Designing an antibody Fv against a STAS domain protein

The target is a STAS domain-containing protein from Candidatus Liptonbacteria: MEQTTTSELVIQKDEIDGVEVFSAFGDLIISTAKGLLGKAEESILEEKSKIVFNLTLIDFMDKFGIGIVVKTCQEIKKENGKFAIILNPVLSELFKKCRLDDYVKIFVCGEGDDLAEKEKEAVNWVRS

The starting binder is an antibody Fv: VH: QVQLVQSGAEVKKPGASVKVSCKASGYTLILRQLHWVRQAPGQGLEYMGWILQIAGSTNYAQKFQGRVTMTRDTSISTVYMEVRRLRSDDTAVYYCATLTMYGSVWGQGTLVTVSS VL: DIVMTQSPSSLSASVGDRVTITCRASQNIFEWLHWYQHEPGKAPKLLIYAASTLQGGVTSRFSGSGSGTDFTLTISTLQPEDFATYYCLQRGSSIKTFGGGTKVDIK

In silico complex, binder last:
């Protein structure tokens, strides 16, 4: 398990059915956001361009965090890859307010949902 | 349900140390940053620092650098906050908490009294 | 660490009054300023996040505004349950900082 040592964000990488799944914990803000993009760029350089971000346990996200998710989506699309994110309901509403729900594929994991099942859904989607 | 349960009140002499525990119930709390905040009698909330339990990483407010250490024992879902070289002005109620855009979960508080 | 200057430190008001509380940050924190209500004997309660977004379940009498370094919490029509201490919290940096608090007392 690889972890970033930034003071405000931990990123864990898993591989599920050939898909790179990045789980982020803490704050996705101006000082941490590029680290998350950097992880996706490393996967692209290894020719792994089917990527999922699990952001359900992010404590805070600012506009730079949103921007980095959009940038990651753009970089993956350039490589003819597929990208999806898993959000909690509060973050999902934030992305909808920014009109990003048609641009970035979003899976919502609500209070009664099984996160492992949502990860499988996202993985299956990016694989197809 | 999600709870943070803290250790009981302590009375200490100046120069001693105190170690307060904070036990999380609920799977997602062990994955979030836990923050420590104190409130001295008649005063406001004072931020002390955080620990991210999954990585063991910490950061401390400048006032507490060198006197405070936060650690964890993931096997029992417990975080510890230790204050060394106690002074009378360290008398306060100490809280562990999550502080997220979704709301906050606070421990019940631990009164630490420092007196000669 | 970012210094938060909150004012006033206390105020007296009557039910029905409009109350305004301010926080000033020592550096730009964008919109990452949150407001908490703290009643003695209870846990602090998040009222407003990201300067102006009302937390779910919080009455619309509370509103927040500002960005950058200057922020305001407004209670439009003070009610008996609003007598409490209010804190701003900046989350624009790794180390969070509370303002000094504003105690709202009954006049």
């Amino acid at each position: 398990m690889e972890q970033t040592t930034t003071s405000e964000l931990v990123i864990q990488k898993d591989e599920i059915d050939g898909v790179e799944v990045f789980s982020a914990f803490g704050d996705l803000i101006i000082s941490t956001a590029k680290g998350l993009l950097g992880k996706a760029e490393e996967s692209i350089l290894e020719e792994k361009s089917k990527i999922v971000f699990n952001l359900t346990l992010i404590d805070f996200m600012d506009k730079f965090g949103i921007g980095i998710v959009v940038k990651t989506c753009q970089e993956i699309k350039k490589e003819n890859g597929k990208f999806a994110i898993i959000l909690n309901p509060v973050l999902s509403e934030l992305f909808k307010k920014c009109r990003l729900d048609d641009y970035v594929k979003i899976f919502v994991c609500g209070e009664g949902d099984d996160l492992a099942e949502k990860e499988k859904e996202a993985v299956n989607w990016v694989r197809s | 349900q999600v709870q943070l349960v803290q250790s009981g009140a302590e009375v200490k002499k100046p120069g001693a140390s105190v170690k307060v525990s904070c036990k999380a119930s609920g799977y997602t709390l062990i994955l979030r940053q836990l923050h420590w905040v104190r409130q001295a009698p008649g005063q406001g909330l004072e931020y002390m620092g955080w620990i991210l339990q999954i990585a063991g990483s910490t950061n401390y407010a400048q006032k507490f650098q060198g006197r405070v250490t936060m650690t964890r024992d993931t096997s029992i879902s417990t975080v510890y906050m230790e204050v060394r070289r106690l002074r009378s002005d360290d008398t306060a109620v100490y809280y562990c908490a999550t502080l997220t855009m979704y709301g906050s979960v606070w421990g019940q508080g631990t009164l630490v009294t420092v007196s000669s | 660490d970012i210094v938060m200057t909150q004012s006033p430190s206390s105020l007296s008001a009557s039910v029905g009054d409009r109350v305004t509380i301010t926080c000033r940050a020592s550096q730009n924190i964008f919109e990452w300023l949150h407001w908490y209500q703290h009643e003695p004997g209870k846990a602090p309660k998040l009222l407003i996040y990201a300067a102006s977004t009302l937390q779910g379940g919080v009455t619309s009498r509370f509103s927040g505004s500002g960005s950058g370094t200057d922020f305001t919490l407004t209670i439009s029509t003070l009610q008996p349950e609003d007598f409490a201490t209010y804190y701003c919290l900046q989350r624009g940096s790794s180390i969070k900082t509370f303002g000094g608090g504003t105690k709202v007392d009954i006049k």

Binder residues carry a VH or VL label, and unlabelled residues belong to the target. Numbering runs sequentially along each chain and follows no antibody scheme. All structures and binding effects here are computed predictions, not measurements.

The site is mostly loops, with a strand surface at V10, Q12 and F25 and a helical edge at V90 and L91. The loop from L57 to D62 draws in both binder chains. VH R32 forms a salt bridge with D59 and a hydrogen bond to the L57 backbone, while VH T100, VH M101 and VH Y102 gather around D59 and its neighbours. VL W32 and VL H34 lie against F60. Elsewhere, CDR-H2 covers the strand surface, and VL R91 and VL K96 pair with D27.

Candidate 1. VH L31K, in CDR-H1, is predicted to make the binder bind the target better. Lysine rests against F25 and L57 as leucine did, and neighbouring VH R32 gains a hydrogen bond to the I58 backbone. Lysine's long carbon stem may preserve the hydrophobic contact while its charged tip is more comfortable in water. This candidate becomes the running best.

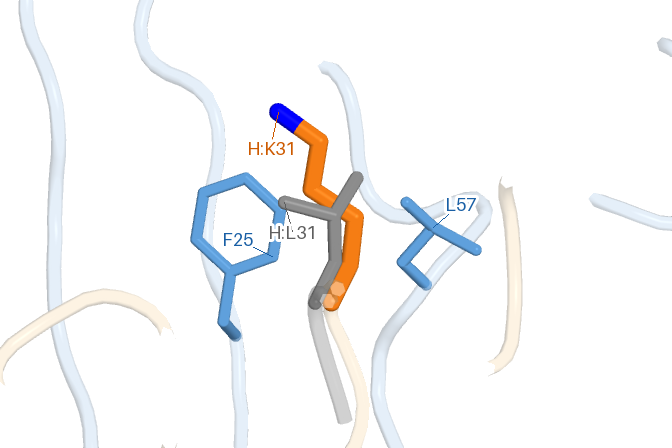
VH L31K beside target F25 and L57, with the old side chain in gray, the new one in orange and target residues in blue. Each close-up shows one of several predicted models, with close polar atoms joined by dashes; only those that persist from model to model count as bonds in the text.

Candidate 2. Against the running best, VH Y102D is predicted to give a poorer binder. This CDR-H3 tyrosine lies across I58, D59, N88 and V90, hydrogen bonding to N88 and the I58 backbone. Aspartate keeps only the V90 contact, and VH I54 also leaves Q12. The short acid probably cannot span this surface, and its charge may sit badly near D59. Tyrosine stays.

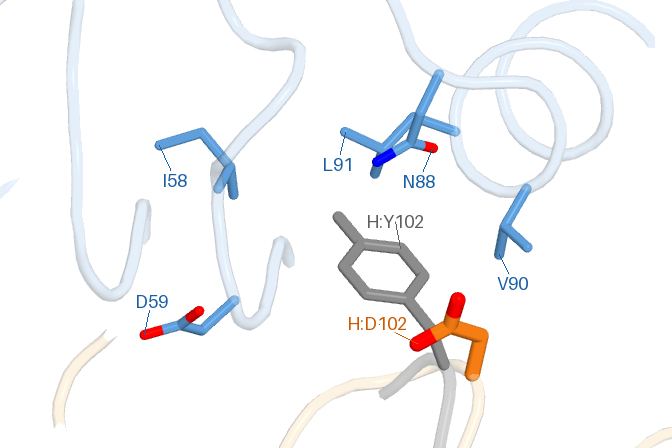
VH Y102D with target I58, D59, N88, V90 and L91.

Candidate 3. For VH T100G, also in CDR-H3, the predicted binding outlook is strongly negative. Threonine sits against D59, which glycine hardly reaches. The binder shifts on the target: VL Y49 meets V90, but VH R32 loses its hydrogen bonds to the L57 and I58 backbones, and VH I54 loses Q12. Threonine plausibly braces the arrangement around D59, so a flexible glycine loosens more than its own contact. The mutation is dropped.

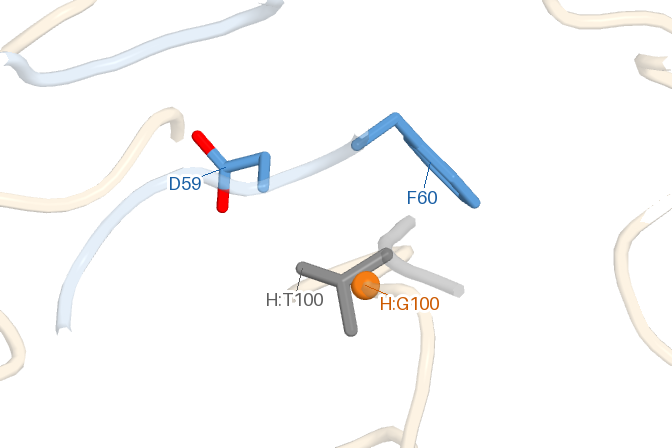
VH T100G with target D59 and F60.

Candidate 4. Bearing VH L52I in CDR-H2, the binder is expected to bind with about the same strength. Isoleucine keeps the V10 contact and adds E8, while hydrogen bonds disappear between VH R32 and the I58 backbone and between the VH Q33 backbone and D59. Gains and losses may roughly cancel, and the running best keeps leucine.

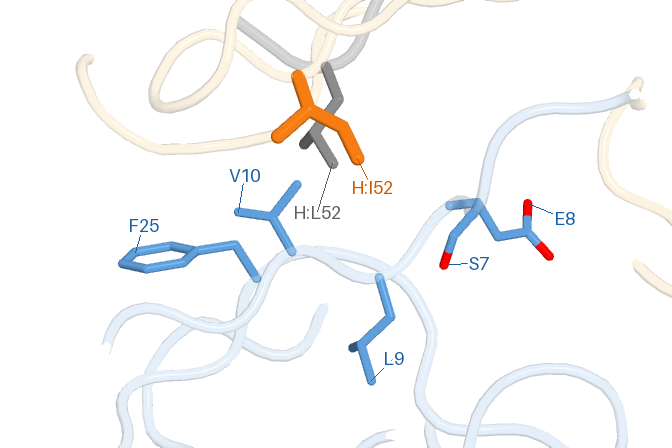
VH L52I with target E8, V10, F25 and nearby residues.

Candidate 5. Modelled engagement of the target by the VH Y102S variant falls sharply. No reliable bound arrangement emerges, so serine's contacts cannot be described. It retains a hydroxyl, but presumably holds it too close to the backbone to replace tyrosine's hydrogen bonds, and it has no ring to cover the surface. The candidate is set aside.

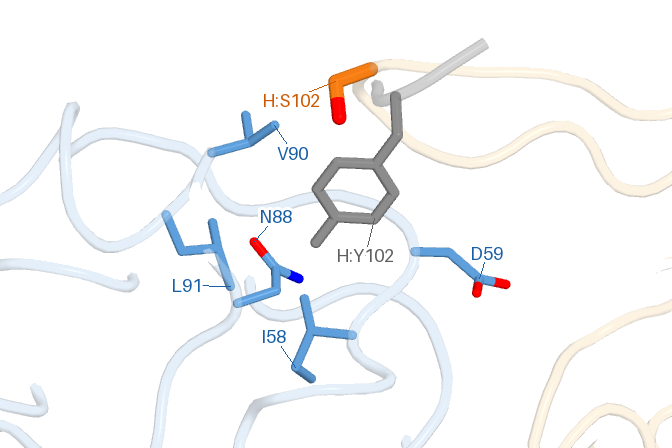
VH Y102S laid onto the earlier design's pose, with target I58, D59, N88, V90 and L91.

Candidate 6. Predicted binding after VH Y102L is far worse than that of the running best. Again the binder cannot be placed with confidence. Leucine offers hydrophobic bulk without a flat ring or a hydroxyl, which suggests that the position needs tyrosine's combination of reach, shape and hydrogen bonding. The contacts do not explain why aspartate fares less badly than serine or leucine. Tyrosine is retained.

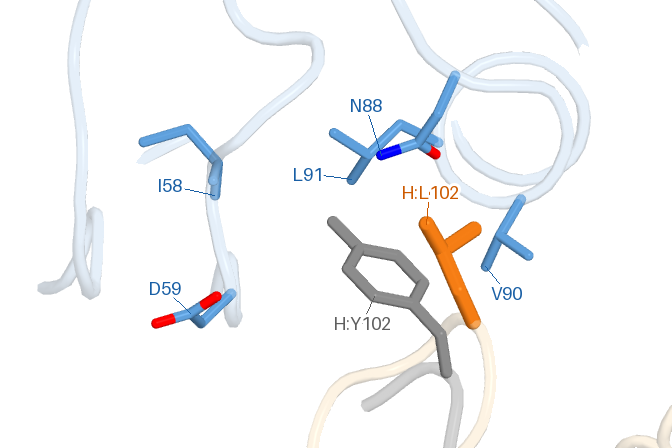
VH Y102L with target I58, D59, N88, V90 and L91.

Candidate 7. VH S57Q, in CDR-H2, makes little difference to predicted binding. Serine only grazes T5 and S7, and glutamine similarly brushes T6, S7 and V10. VH R32 loses its bond to the I58 backbone, VH I54 loses Q12 and VL W32 loses F64, with no evident net cost. The position seems peripheral, and serine stays.

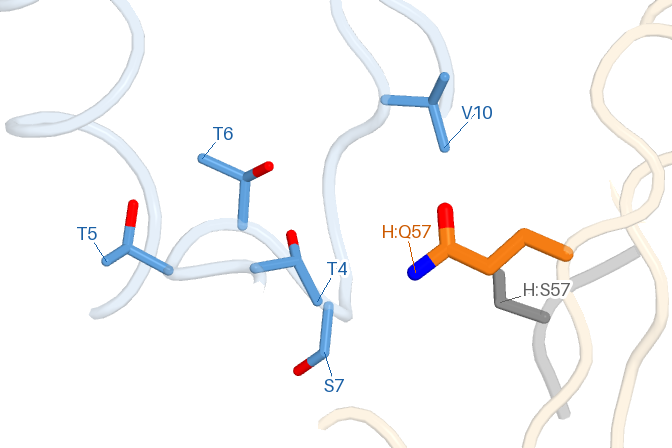
VH S57Q with target T4, T5, T6, S7 and V10.

Candidate 8. Compared with the running best, VH L52V is predicted to leave a weaker binder. Valine still touches V10, but VH R32 loses its hydrogen bonds to the L57 and I58 backbones. Being a carbon smaller than leucine or isoleucine, valine may change how the neighbouring loops settle on the target. It is not carried forward.

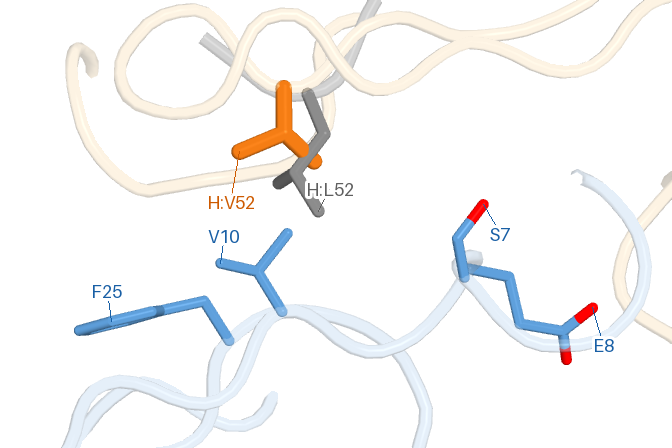
VH L52V with target S7, E8, V10 and F25.

Candidate 9. With VH L52Y, the computed outlook for binding is negative. Tyrosine keeps V10, adds contacts with E8, F25 and G26, and hydrogen bonds to the E8 and F25 backbones. VL A50 also reaches F60. However, VH W50 loses E8, VH I54 loses Q12, and the VH Q33 backbone lets go of D59. The large ring may win its contacts at its neighbours' expense, so leucine remains.

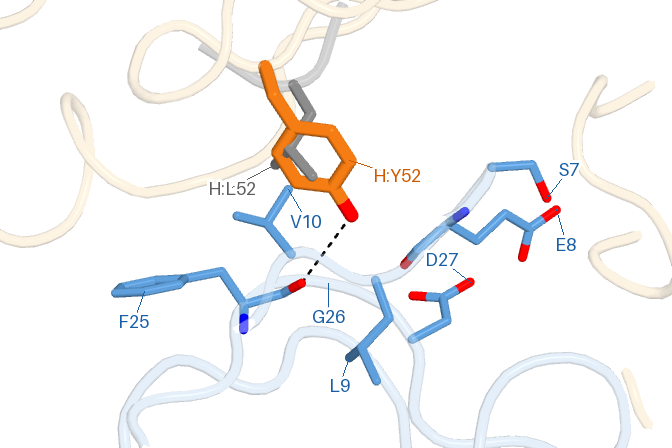
VH L52Y with target E8, V10, F25, G26 and nearby residues.

Candidate 10. Carrying VH K31I, the binder is predicted to bind much less strongly. Isoleucine still meets F25 and L57, but VH T28 loses L57 and VH R32 loses its bond to the I58 backbone. These changes alone hardly explain so large a drop. Unlike lysine and leucine, isoleucine branches right beside the backbone, which may disturb CDR-H1. Lysine is kept.

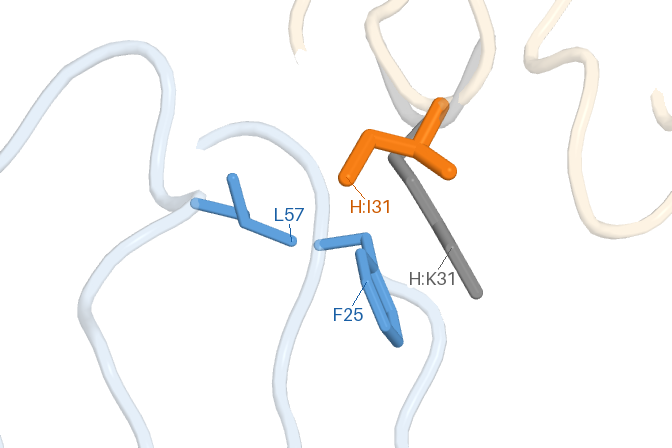
VH K31I with target F25 and L57.

Candidate 11. Predicted engagement by the VH Q33D variant weakens greatly. In the running best, this CDR-H1 glutamine hydrogen bonds through its backbone to D59, whereas the variant yields no dependable pose. Repulsion is a reasonable guess, since the new acid would face a region holding E8, D27 and D59. The mutation is discarded.

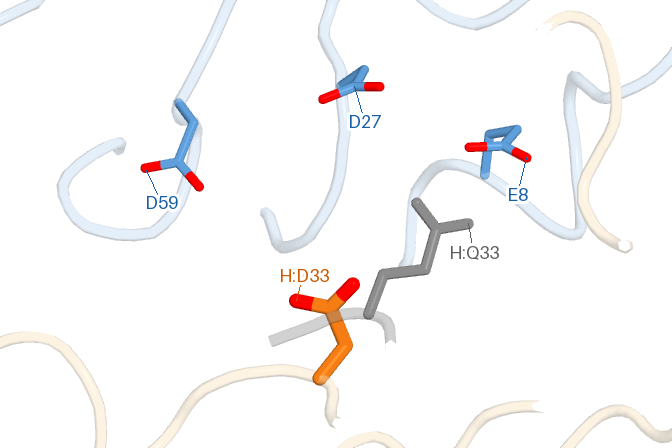
VH Q33D with target E8, D27 and D59.

Candidate 12. After VL W32H, in CDR-L1, computed binding is better than that of the running best. Tryptophan lies against I30, F60, D62 and F64. Histidine touches I29, F60 and D62, and restores a hydrogen bond to D62 that tryptophan makes in the starting design but lacks in the running best. VL R91 also reaches F60, although VH I54 loses F25. A smaller, polar ring may better suit this mixed aromatic and acidic patch. The mutation joins VH L31K in the running best.

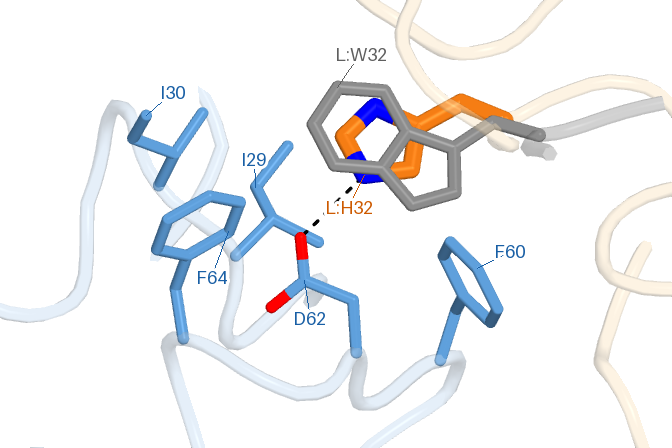
VL W32H with target I29, I30, F60, D62 and F64.

Candidate 13. VH L52I, now on the updated running best, leaves predicted binding essentially unchanged. Isoleucine again adds E8 to the V10 contact, and VH I54 regains F25. In exchange, the VH Q33 backbone bond to D59 goes, as does the packing of VL S94 against E8. The swap looks like another even trade and is not adopted.

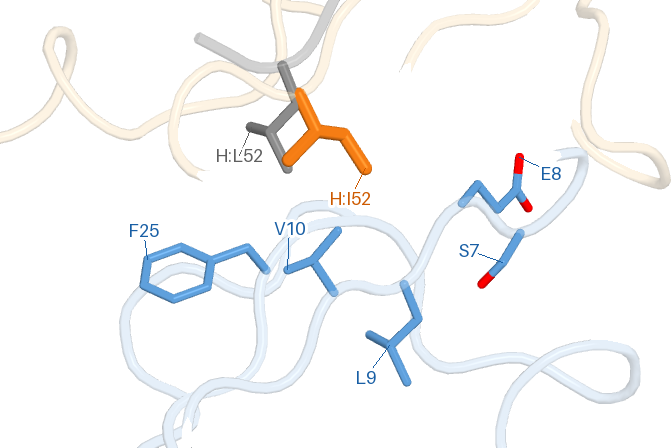
VH L52I with target S7, E8, L9, V10 and F25.

Candidate 14. Against the running best, VL S94G in CDR-L3 is predicted to give a better binder. Serine lies against E8 and hydrogen bonds to it through the backbone, while glycine scarcely touches it. VH I54 regains F25, VH A55 loses V10, and VL E31 comes close to the like-charged D62. These contacts do not readily explain the gain, though glycine may let the loop adopt a more relaxed shape. The mutation is carried forward.

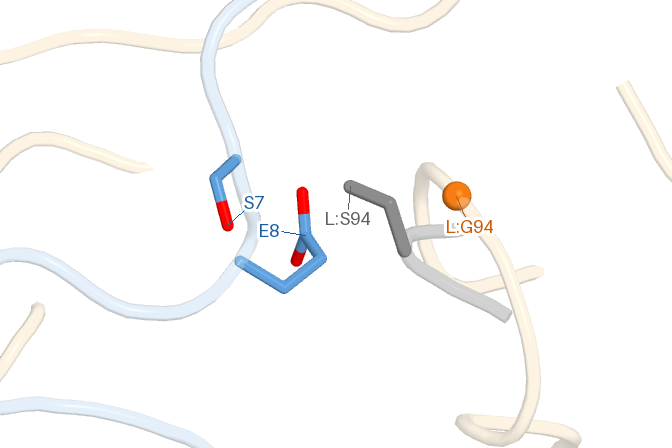
VL S94G with target S7 and E8.

Candidate 15. For VH T100G on this newer background, the predicted outlook is negative. Contact with D59 again all but vanishes. VH Q33 picks up G26, but VH R32 loses both its packing and its hydrogen bond at L57, and VH Y102 loses its bond to the I58 backbone. The penalty is milder than in candidate 3, yet it again suggests that threonine supports its neighbours. Threonine stays.

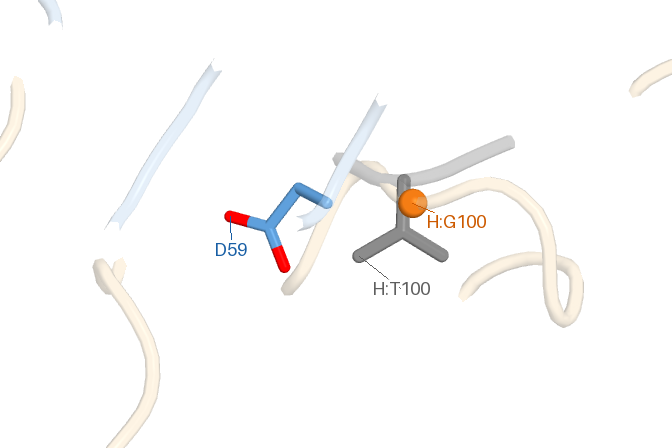
VH T100G with target D59.

The overall best is candidate 14, which combines VH L31K with VL W32H/S94G. It has a confidently modelled interface and is predicted to bind far better than the starting design.

Its sequence is: VH: QVQLVQSGAEVKKPGASVKVSCKASGYTLIKRQLHWVRQAPGQGLEYMGWILQIAGSTNYAQKFQGRVTMTRDTSISTVYMEVRRLRSDDTAVYYCATLTMYGSVWGQGTLVTVSS VL: DIVMTQSPSSLSASVGDRVTITCRASQNIFEHLHWYQHEPGKAPKLLIYAASTLQGGVTSRFSGSGSGTDFTLTISTLQPEDFATYYCLQRGSGIKTFGGGTKVDIK

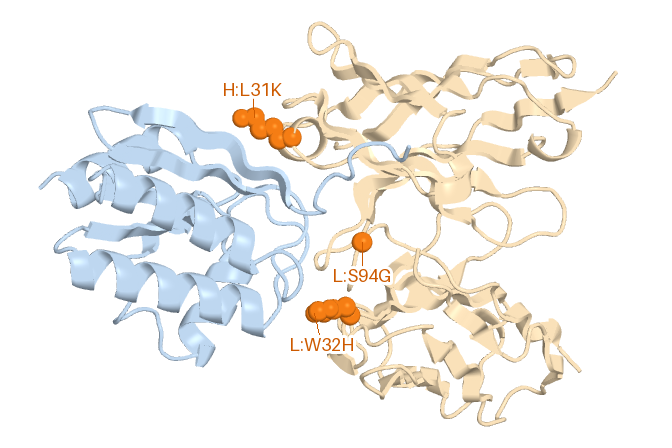
The whole final complex, with the target in pale blue, the binder in pale orange and the side chains that differ from the start as orange spheres.

The predictions favor a binder that holds the target's L57 to D62 loop by both backbone and side chains. VH R32 supplies the salt bridge to D59 and hydrogen bonds to the L57 and I58 backbones, while VH M101 pairs backbone to backbone with D59. Beside them, the favored residues are a threonine at VH 100 and a tyrosine at VH 102, whose ring and hydroxyl reach toward N88 and V90.

Around that core, the predictions prefer lysine at VH 31 against L57, a compact hydrogen-bonding ring at VL 32 beside F60 and D62, leucine or isoleucine at VH 52 over V10, and glycine at VL 94. The best design also meets the target's acids with positive charge, with VL R91 at D27 and VL K96 at both D27 and E8.

The changes to avoid are aspartate at VH 33, glycine at VH 100, isoleucine at VH 31, smaller non-aromatic residues at VH 102, and shrinking or enlarging VH 52. Extra contacts at one position do not guarantee better predicted binding, so judge each mutation by what happens to its neighbours too.